# Mutating a minibinder against a glutaredoxin domain

A binder at this site must cover exposed, oily helical side chains while accommodating the charged residues around them. Burying the former is usually favorable, but burying a charge without a partner is costly. The target is a glutaredoxin domain-containing protein from Sar, and the binder has 64 residues in three helices. Nothing here is measured in a lab: every structure and outcome is a computer prediction.

Target sequence: MLGFNALFFFLLIATSCSSENLSTGEDAKLYVQQHISGSDAMVFAKSYCPYCKATRSLLMQLQEESKTSWTLDIVDLDLMPEDDGPFLQMELLIATNQKTVPSIFIGGEHVGGNLELQALYNSGNLEKTLEAAAQQRRHKGVTW

Starting binder: DDEDELEKEVEKLLKKAFKLINDDDEEFNPAKAKRLKRAYKKRYLGNEDDYKEFKERLKKVLEP

Folding the sequences together gives this model.
């Protein structure tokens, strides 16, 4: 009974977290727009990419050390269903003129890739940018 | 005719974009490019103006 309930609950979470119909270009555009605005930091990545791993490591370290509860979302394009990853990366190319991953957004604004993120960190501006994004969302209320 | 020319141009643009986004980690895969072209064509079936707009958005990014 508990194992069956756990499987049912897990399946509900999986279907709630995954977008099943990203096989069209318009759905991919909407997906990108919604995810860019849906978290304080949004990263479109690939699970095997060294620059993506560096981005993930920096942001997770800062999130763990921060007293501010800014939100982070990371989508691994290579782990999405067969057509969704390429559709999403195509929309990212069109929207940002960036062909590579990671493609990083903070507070709805395109930062660029790992080099640009590291530059923000090294200049002392990354944490301030993340905190400003979180404060704007809290001031306007929580959105899903 | 005009529809055939639009599809050929979109296919060419999609092949170029696919190569750019899969540069270092990809075997060349023309089947994926054809799937993407078919998916975009299916999306825009009966709405040629939106398909032309998609082409122009893609062209602006890929061609100087």
């Amino acid at each position: 009974m508990l194992g069956f309930n756990a499987l049912f609950f897990f399946l509900l979470i999986a279907t709630s977290c995954s977008s099943e119909n990203l096989s069209t270009g318009e759905d991919a555009k909407l997906y990108v727009q919604q995810h860019i605005s849906g978290s304080d930091a949004m990263v479109f990545a690939k699970s095997y990419c060294p620059y993506c791993k560096a981005t993930r490591s920096l942001l997770m370290q800062l999130q763990e050390e921060s007293k501010t509860s800014w939100t982070l979302d990371i989508v691994d394009l290579d782990l999405m269903p067969e057509d969704d990853g390429p559709f999403l990366q195509m929309e990212l190319l069109i929207a940002t003129n960036q062909k590579t991953v990671p493609s990083i957004f903070i507070g709805g604004e395109h930062v660029g890739g790992n080099l640009e993120l590291q530059a923000l960190y090294n200049s002392g501006n990354l944490e301030k940018t993340l905190e400003a994004a979180a404060q704007q969302r809290r001031h306007k209320g929580v959105t899903w | 005719d005009d529809e055939d020319e639009l599809e050929k141009e979109v296919e060419k643009l999609l092949k170029k974009a696919f190569k750019l986004i899969n540069d270092d980690d990809e075997e060349f895969n023309p089947a994926k490019a054809k799937r993407l072209k078919r998916a975009y064509k299916k999306r825009y079936l009966g709405n040629e103006d939106d398909y032309k707009e998609f082409k122009e958005r893609l062209k602006k990014v890929l061609e100087p």

The target's nonpolar patch includes P86, F87, M90, L93 and I94, bordered by acidic D83 and E91 and basic K29, K46 and K99. All mutations are in the binder, each design building on the best design so far.

## Design 1: A39K and V61A

How does this pair compare with the starting binder?

Result: It probably outperforms it, and both mutations are kept. In helix 2, lysine 39 preserves alanine's contact with target F87 and adds a salt bridge to target D83 and a hydrogen bond to the target's E82 backbone. In helix 3, the smaller A61 leaves target L93 but still touches I94. Lysine plausibly suits this acidic rim, though neither mutation is tested alone.

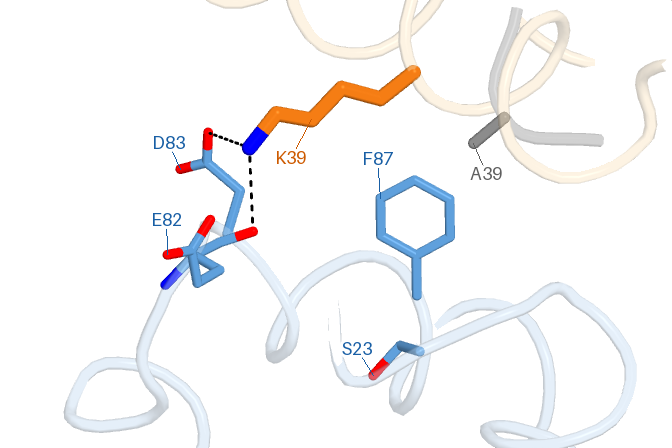
A39K beside target E82, D83 and F87, with the old side chain gray, the new one orange and target residues blue. These views use one predicted model apiece and draw its polar contacts as dashes; some don't hold up in repeat predictions, and the text doesn't count them.

## Design 2: R43H and R57N

How do these mutations change binding?

Result: They sharply erode predicted binding. Histidine 43, in helix 2, reaches target E26 but lacks arginine's salt bridge to target D84 and contact with F87. Asparagine 57, in helix 3, gives up the bridge to target E91 and only grazes I94. Shorter, largely neutral side chains may serve these acidic edges poorly.

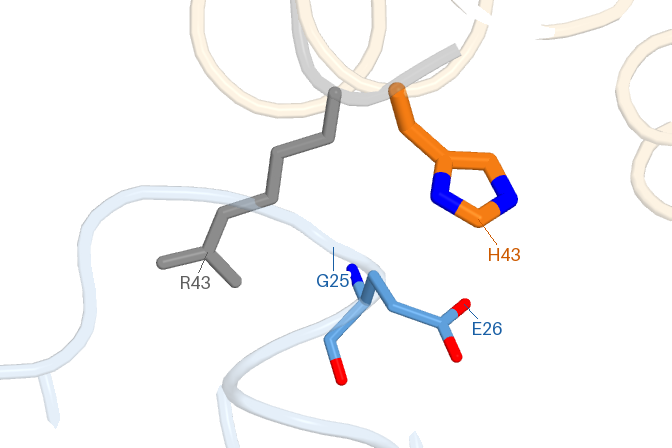
R43H near target G25 and E26, with the old binder overlaid on the new pose.

## Design 3: R35N

Does this variant hold the target as well as the best design so far?

Result: No, it is predicted to hold on less well. Arginine 35, in helix 2, forms a salt bridge with target D83, which short, neutral asparagine hardly reaches. Binder L36 also loses contact with D83. The charge pair likely matters.

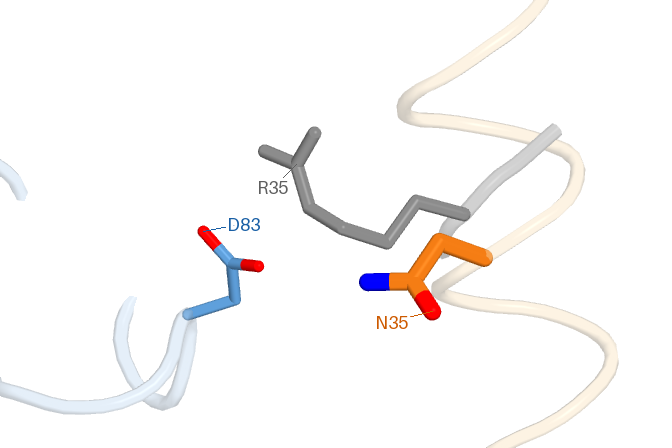
R35N beside target D83.

## Design 4: L20I and E26R

Is it true that this pair leaves binding unaffected?

Result: No, predicted binding drops. Position 20, in helix 1, rests against target K99 either way. In the binder's loop, E26 packs against and hydrogen-bonds to target Y48, whereas arginine finds no stable partner. That loss is a plausible cause.

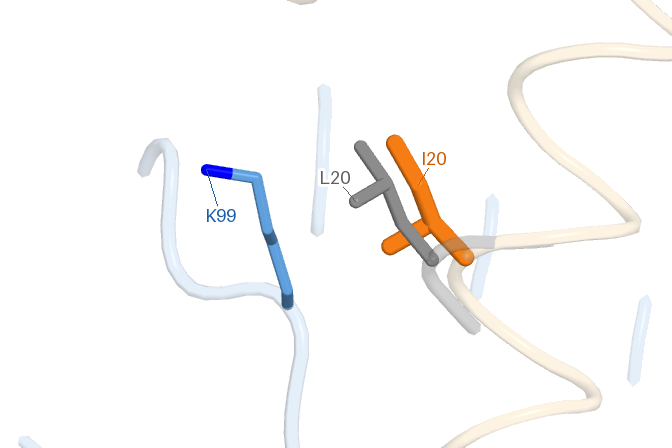
L20I beside target K99.

## Design 5: L20E and D24M

Is binding gained or reduced with these mutations?

Result: Reduced, in the prediction. Glutamate 20 still lies against target K99 but forms no salt bridge. Loop residue 24, previously without a steady partner, now packs methionine against target Y48, C49 and P50. The contacts alone do not explain the decline.

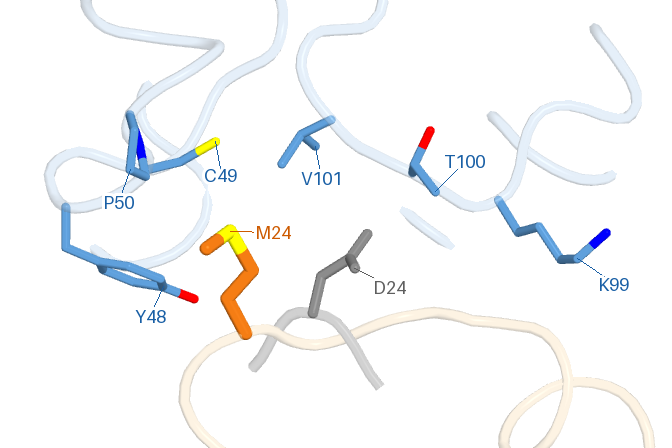
D24M near target Y48, C49 and P50.

## Design 6: L14I and E26D

How does this pair compare with the best design so far?

Result: It probably underperforms it. Leucine and isoleucine at position 14, in helix 1, both just brush target M90. Binder D26 keeps glutamate's charge but loses target Y48, perhaps because it is a carbon shorter. Binder F18 also loses target M90.

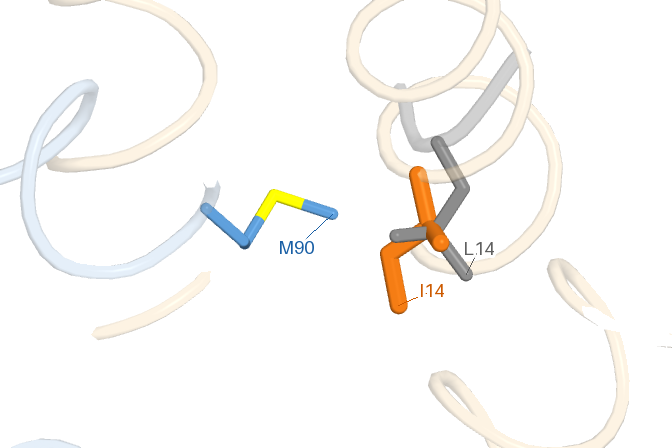
L14I beside target M90.

## Design 7: D25M and E26W

What do these loop mutations do to binding?

Result: They greatly erode modelled binding. Binder M25 gains packing and a backbone hydrogen bond with target Y48. Binder W26 leaves Y48 and spreads across target K46, P86, Q89 and their neighbors, while binder R43 loses its bridge to target D84. The bulkier loop may disturb the fit elsewhere.

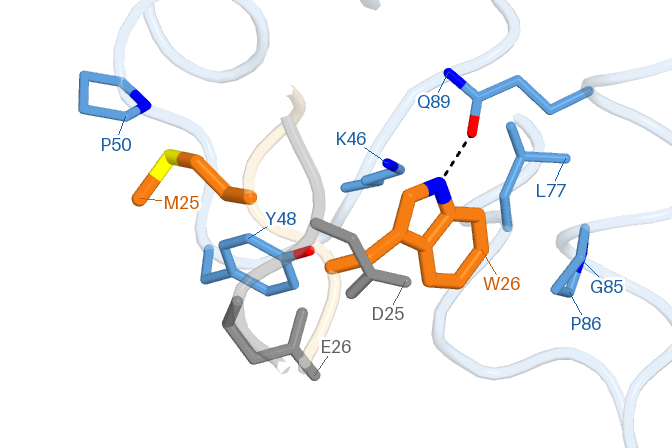
E26W and D25M near target K46, Y48, P86 and Q89, with the old binder overlaid on the new pose.

## Design 8: Y44S and A61I

Does this variant hold on as well as before?

Result: No, its predicted hold is far weaker. Serine 44, in helix 2, loses the tyrosine ring's contact with target G25. Isoleucine 61 touches target L93 as well as I94, yet binder R43 loses target D84 and F87. Either the missing ring or the added bulk could be responsible.

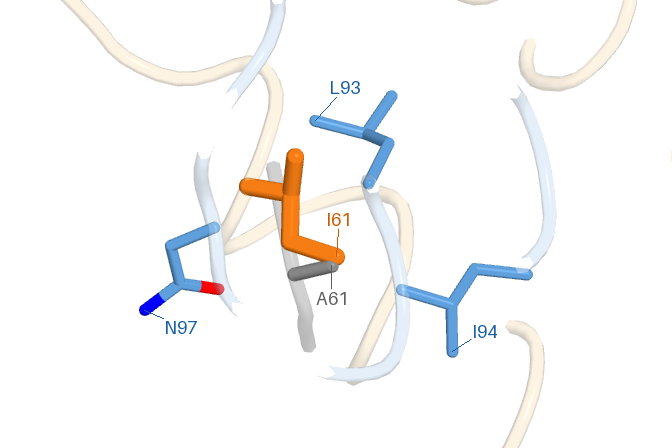
A61I near target L93, I94 and N97.

## Design 9: A61Y

Would this mutation leave binding unaffected?

Result: No, predicted binding falls steeply. Alanine 61 sits against target I94, but with tyrosine the binder has no reliably predicted placement. There may be too little room for a ring.

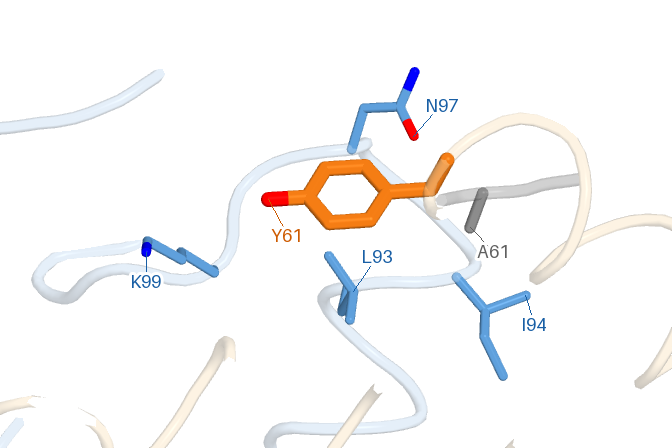
A61Y near target L93, I94, N97 and K99.

## Design 10: I21K and R35K

Is binding gained or reduced with these lysines?

Result: Computed binding is reduced. In helix 1, isoleucine 21 packs against target Q89 and M90. Lysine hydrogen-bonds to Q89 but abandons M90 and brings positive charge near target K46. Binder K35 loses the bridge to target D83, suggesting that arginine's reach or shape matters along with its charge.

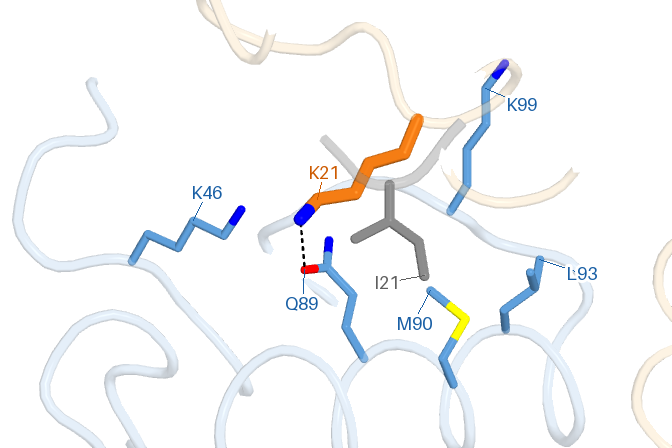
I21K near target K46, Q89 and M90.

## Design 11: F54L

How does this variant measure up to the best design so far?

Result: It probably outperforms it, and F54L is carried forward. In helix 3, phenylalanine touches target M90 and I94, and leucine only I94. Elsewhere, binder F18 gains target F87, while binder I21 and D24 engage target K46. Removing the ring may let helix 1 and the loop settle better.

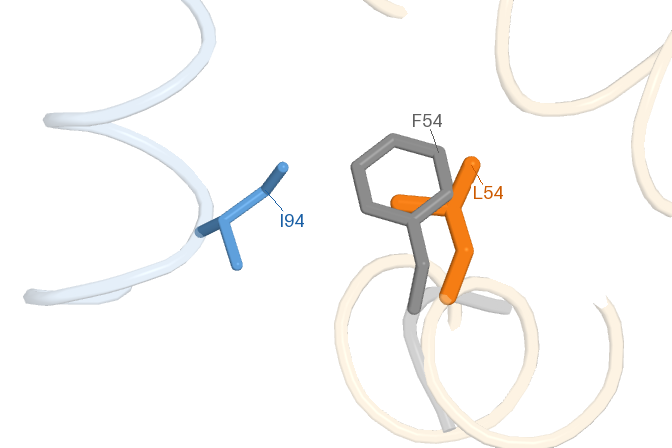
F54L beside target I94, with the old binder overlaid on the new pose.

## Design 12: L20I and L36I

How does this pair alter binding?

Result: It severely erodes predicted binding. Binder residue 20 stays against target K99. In helix 2, residue 36 keeps target D83 but trades P86 for F87, and binder F18 loses both of those rings. Isoleucine branches closer to the backbone than leucine, which may upset this packing.

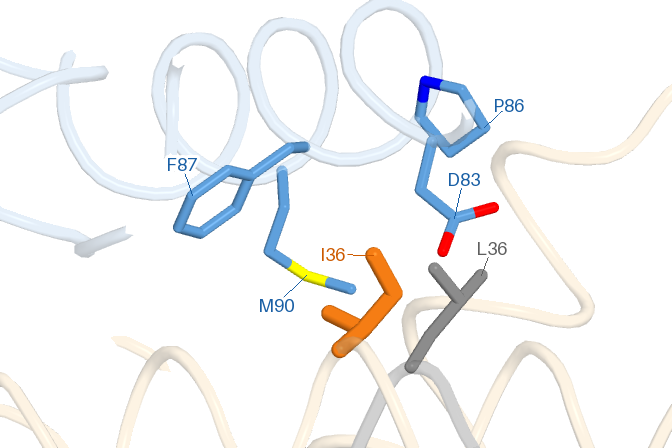
L36I near target D83, P86 and F87.

## Design 13: N22Q and Y44I

Does this variant keep its hold on the target?

Result: No, it is expected to hold far less well. Binder N22, in helix 1, grazes target P86, and binder Y44 grazes target G25 and A28. Neither replacement has a steady contact. The binder shifts, and its I21 and D24 lose target K46. Lightly touching residues may still help set the orientation.

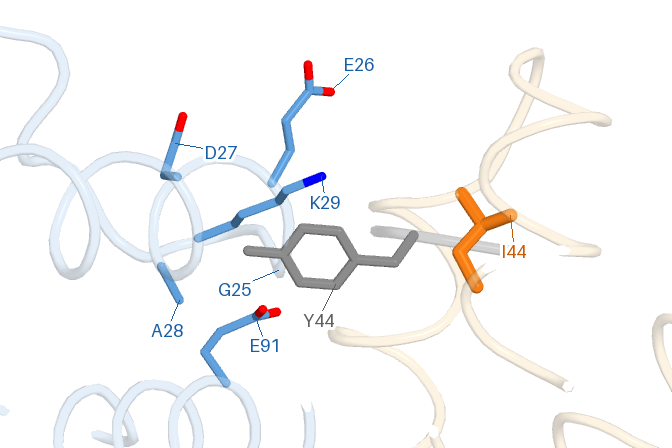
Y44I near target G25 and A28.

## Design 14: F18M and E63Y

Is it true that binding is unaffected by this pair?

Result: No, modelled binding drops a long way. In helix 1, phenylalanine 18 spans target P86, F87 and M90, whereas methionine keeps only M90. At the binder's tail, tyrosine 63 loses glutamate's faint contact with target K99. The binder shifts, plausibly for want of a broad ring on the nonpolar patch.

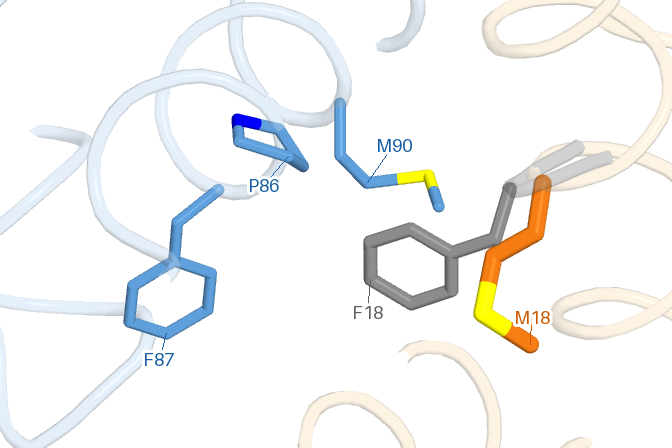
F18M near target P86, F87 and M90.

## Design 15: L54V

Is binding gained or reduced with this mutation?

Result: Neither; predicted binding is about the same, and leucine stays. The shorter valine loses steady contact with target I94, so that contact seems dispensable. Avoiding bulk may matter more here.

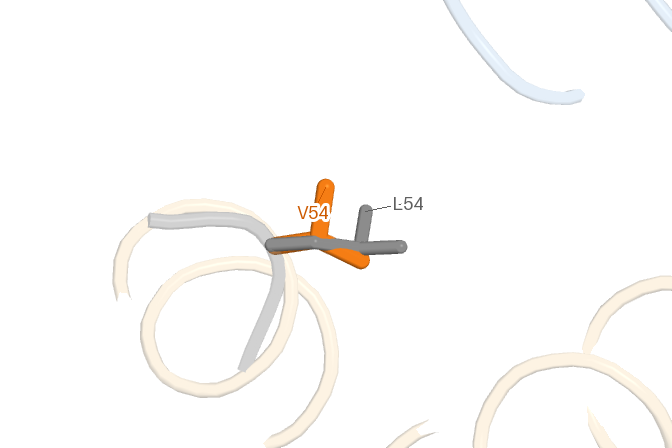
L54V with the old binder overlaid on the new pose and no target residue close enough to draw.

## Design 16: L20Y and I21T

How does this pair fare against the best design so far?

Result: It probably underperforms it by a wide margin. Tyrosine 20 lies against target K99, as leucine does. Threonine 21 keeps the backbone hydrogen bond to target K46 and contact with Q89 but loses M90. As with lysine, a polar residue may cover this methionine poorly.

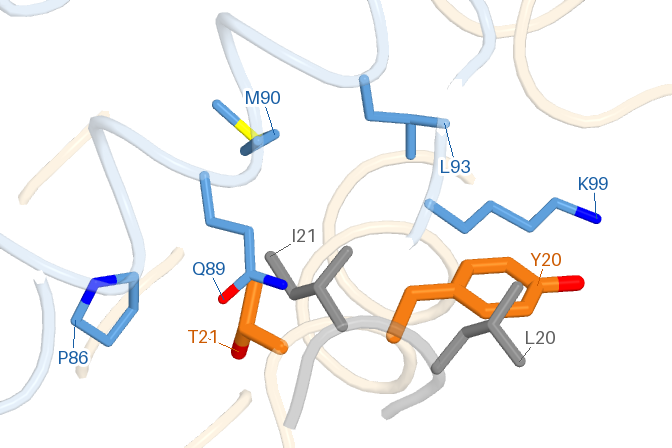
I21T and L20Y near target Q89, M90 and K99.

## Design 17: N22D

What does this mutation do to binding?

Result: It erodes predicted binding. Aspartate loses asparagine's light contact with target P86, while binder R57 gains a hydrogen bond to the target's I94 backbone. These small changes do not clearly explain the drop.

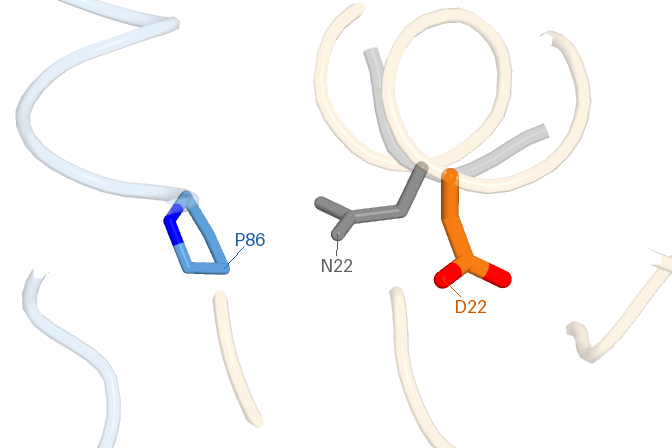
N22D near target P86.

## Design 18: L20A and R57K

Does this variant hold on as well as before?

Result: Yes, and it is predicted to hold even better, so both mutations are kept. Alanine 20 nearly withdraws from target K99. Lysine 57 keeps arginine's contact with target I94, despite lying near the like charge of target K29. Binder I21 gains target P86, so trimming its neighbor may improve the fit, but either mutation could be responsible.

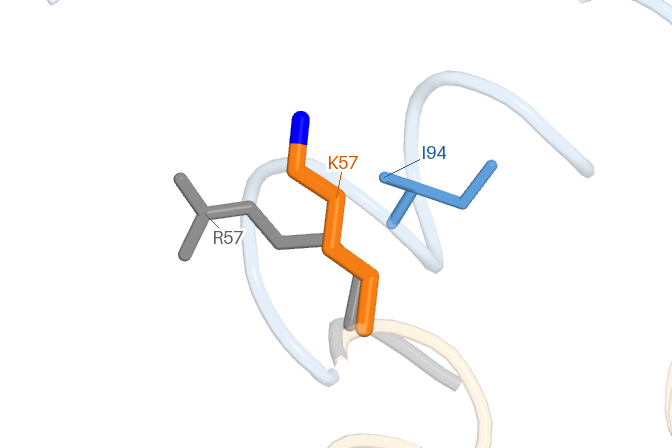
R57K beside target I94.

## Design 19: A17K and R43K

Would this pair leave binding unaffected?

Result: No, predicted binding falls sharply, and the complex has no dependable arrangement. In helix 1, A17 packs against target M90, whereas binder R43 by now has no steady partner. A long, charged side chain at 17 is the likelier problem, though it is not tested alone.

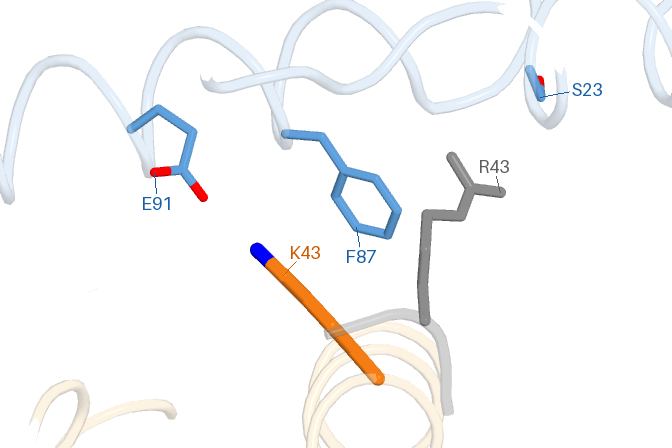
R43K near target S23, F87 and E91, with the variant overlaid on the earlier design's pose.

## What this target wants from a binder

The best overall is design 18, carrying L20A, A39K, F54L, R57K and V61A. Its interface is confidently modelled, and its predicted binding is far better than the starting binder's.

Final binder: DDEDELEKEVEKLLKKAFKAINDDDEEFNPAKAKRLKRKYKKRYLGNEDDYKELKEKLKKALEP

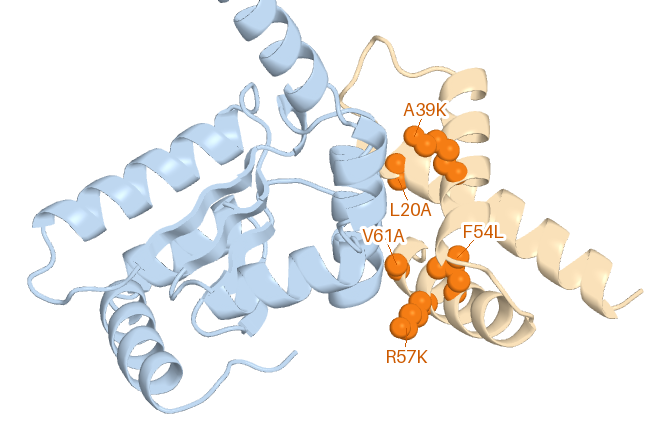
The final complex, with the target pale blue, the binder pale orange and the mutated side chains as orange spheres.

The predictions favor a nonpolar center: binder L14, A17, F18 and I21 around target M90, with aromatic F18 also covering P86 and F87. Binder L36 packs on target P86, while binder Y40 covers target F87 and M90 and hydrogen-bonds to E91.

At the rim, they favor long, basic side chains, R35 and K39, on the side facing target D83. Binder D24 pairs with target K46 and Y48, and binder Y44 hydrogen-bonds to the target's A28 backbone. Binder K57 lies against target I94. Modest size seems preferable elsewhere in the binder: alanine at 20 and 61, and leucine or valine at 54.

Single mutations argue against binder Y61, F54, D22 and N35. Less certain, paired mutations caution against polar residues at 21, lysine at 17, isoleucine at 36, and replacing binder F18, E26 or Y44. Extra contact alone is no guide, since several bulkier designs touch new target residues yet are predicted to bind less well.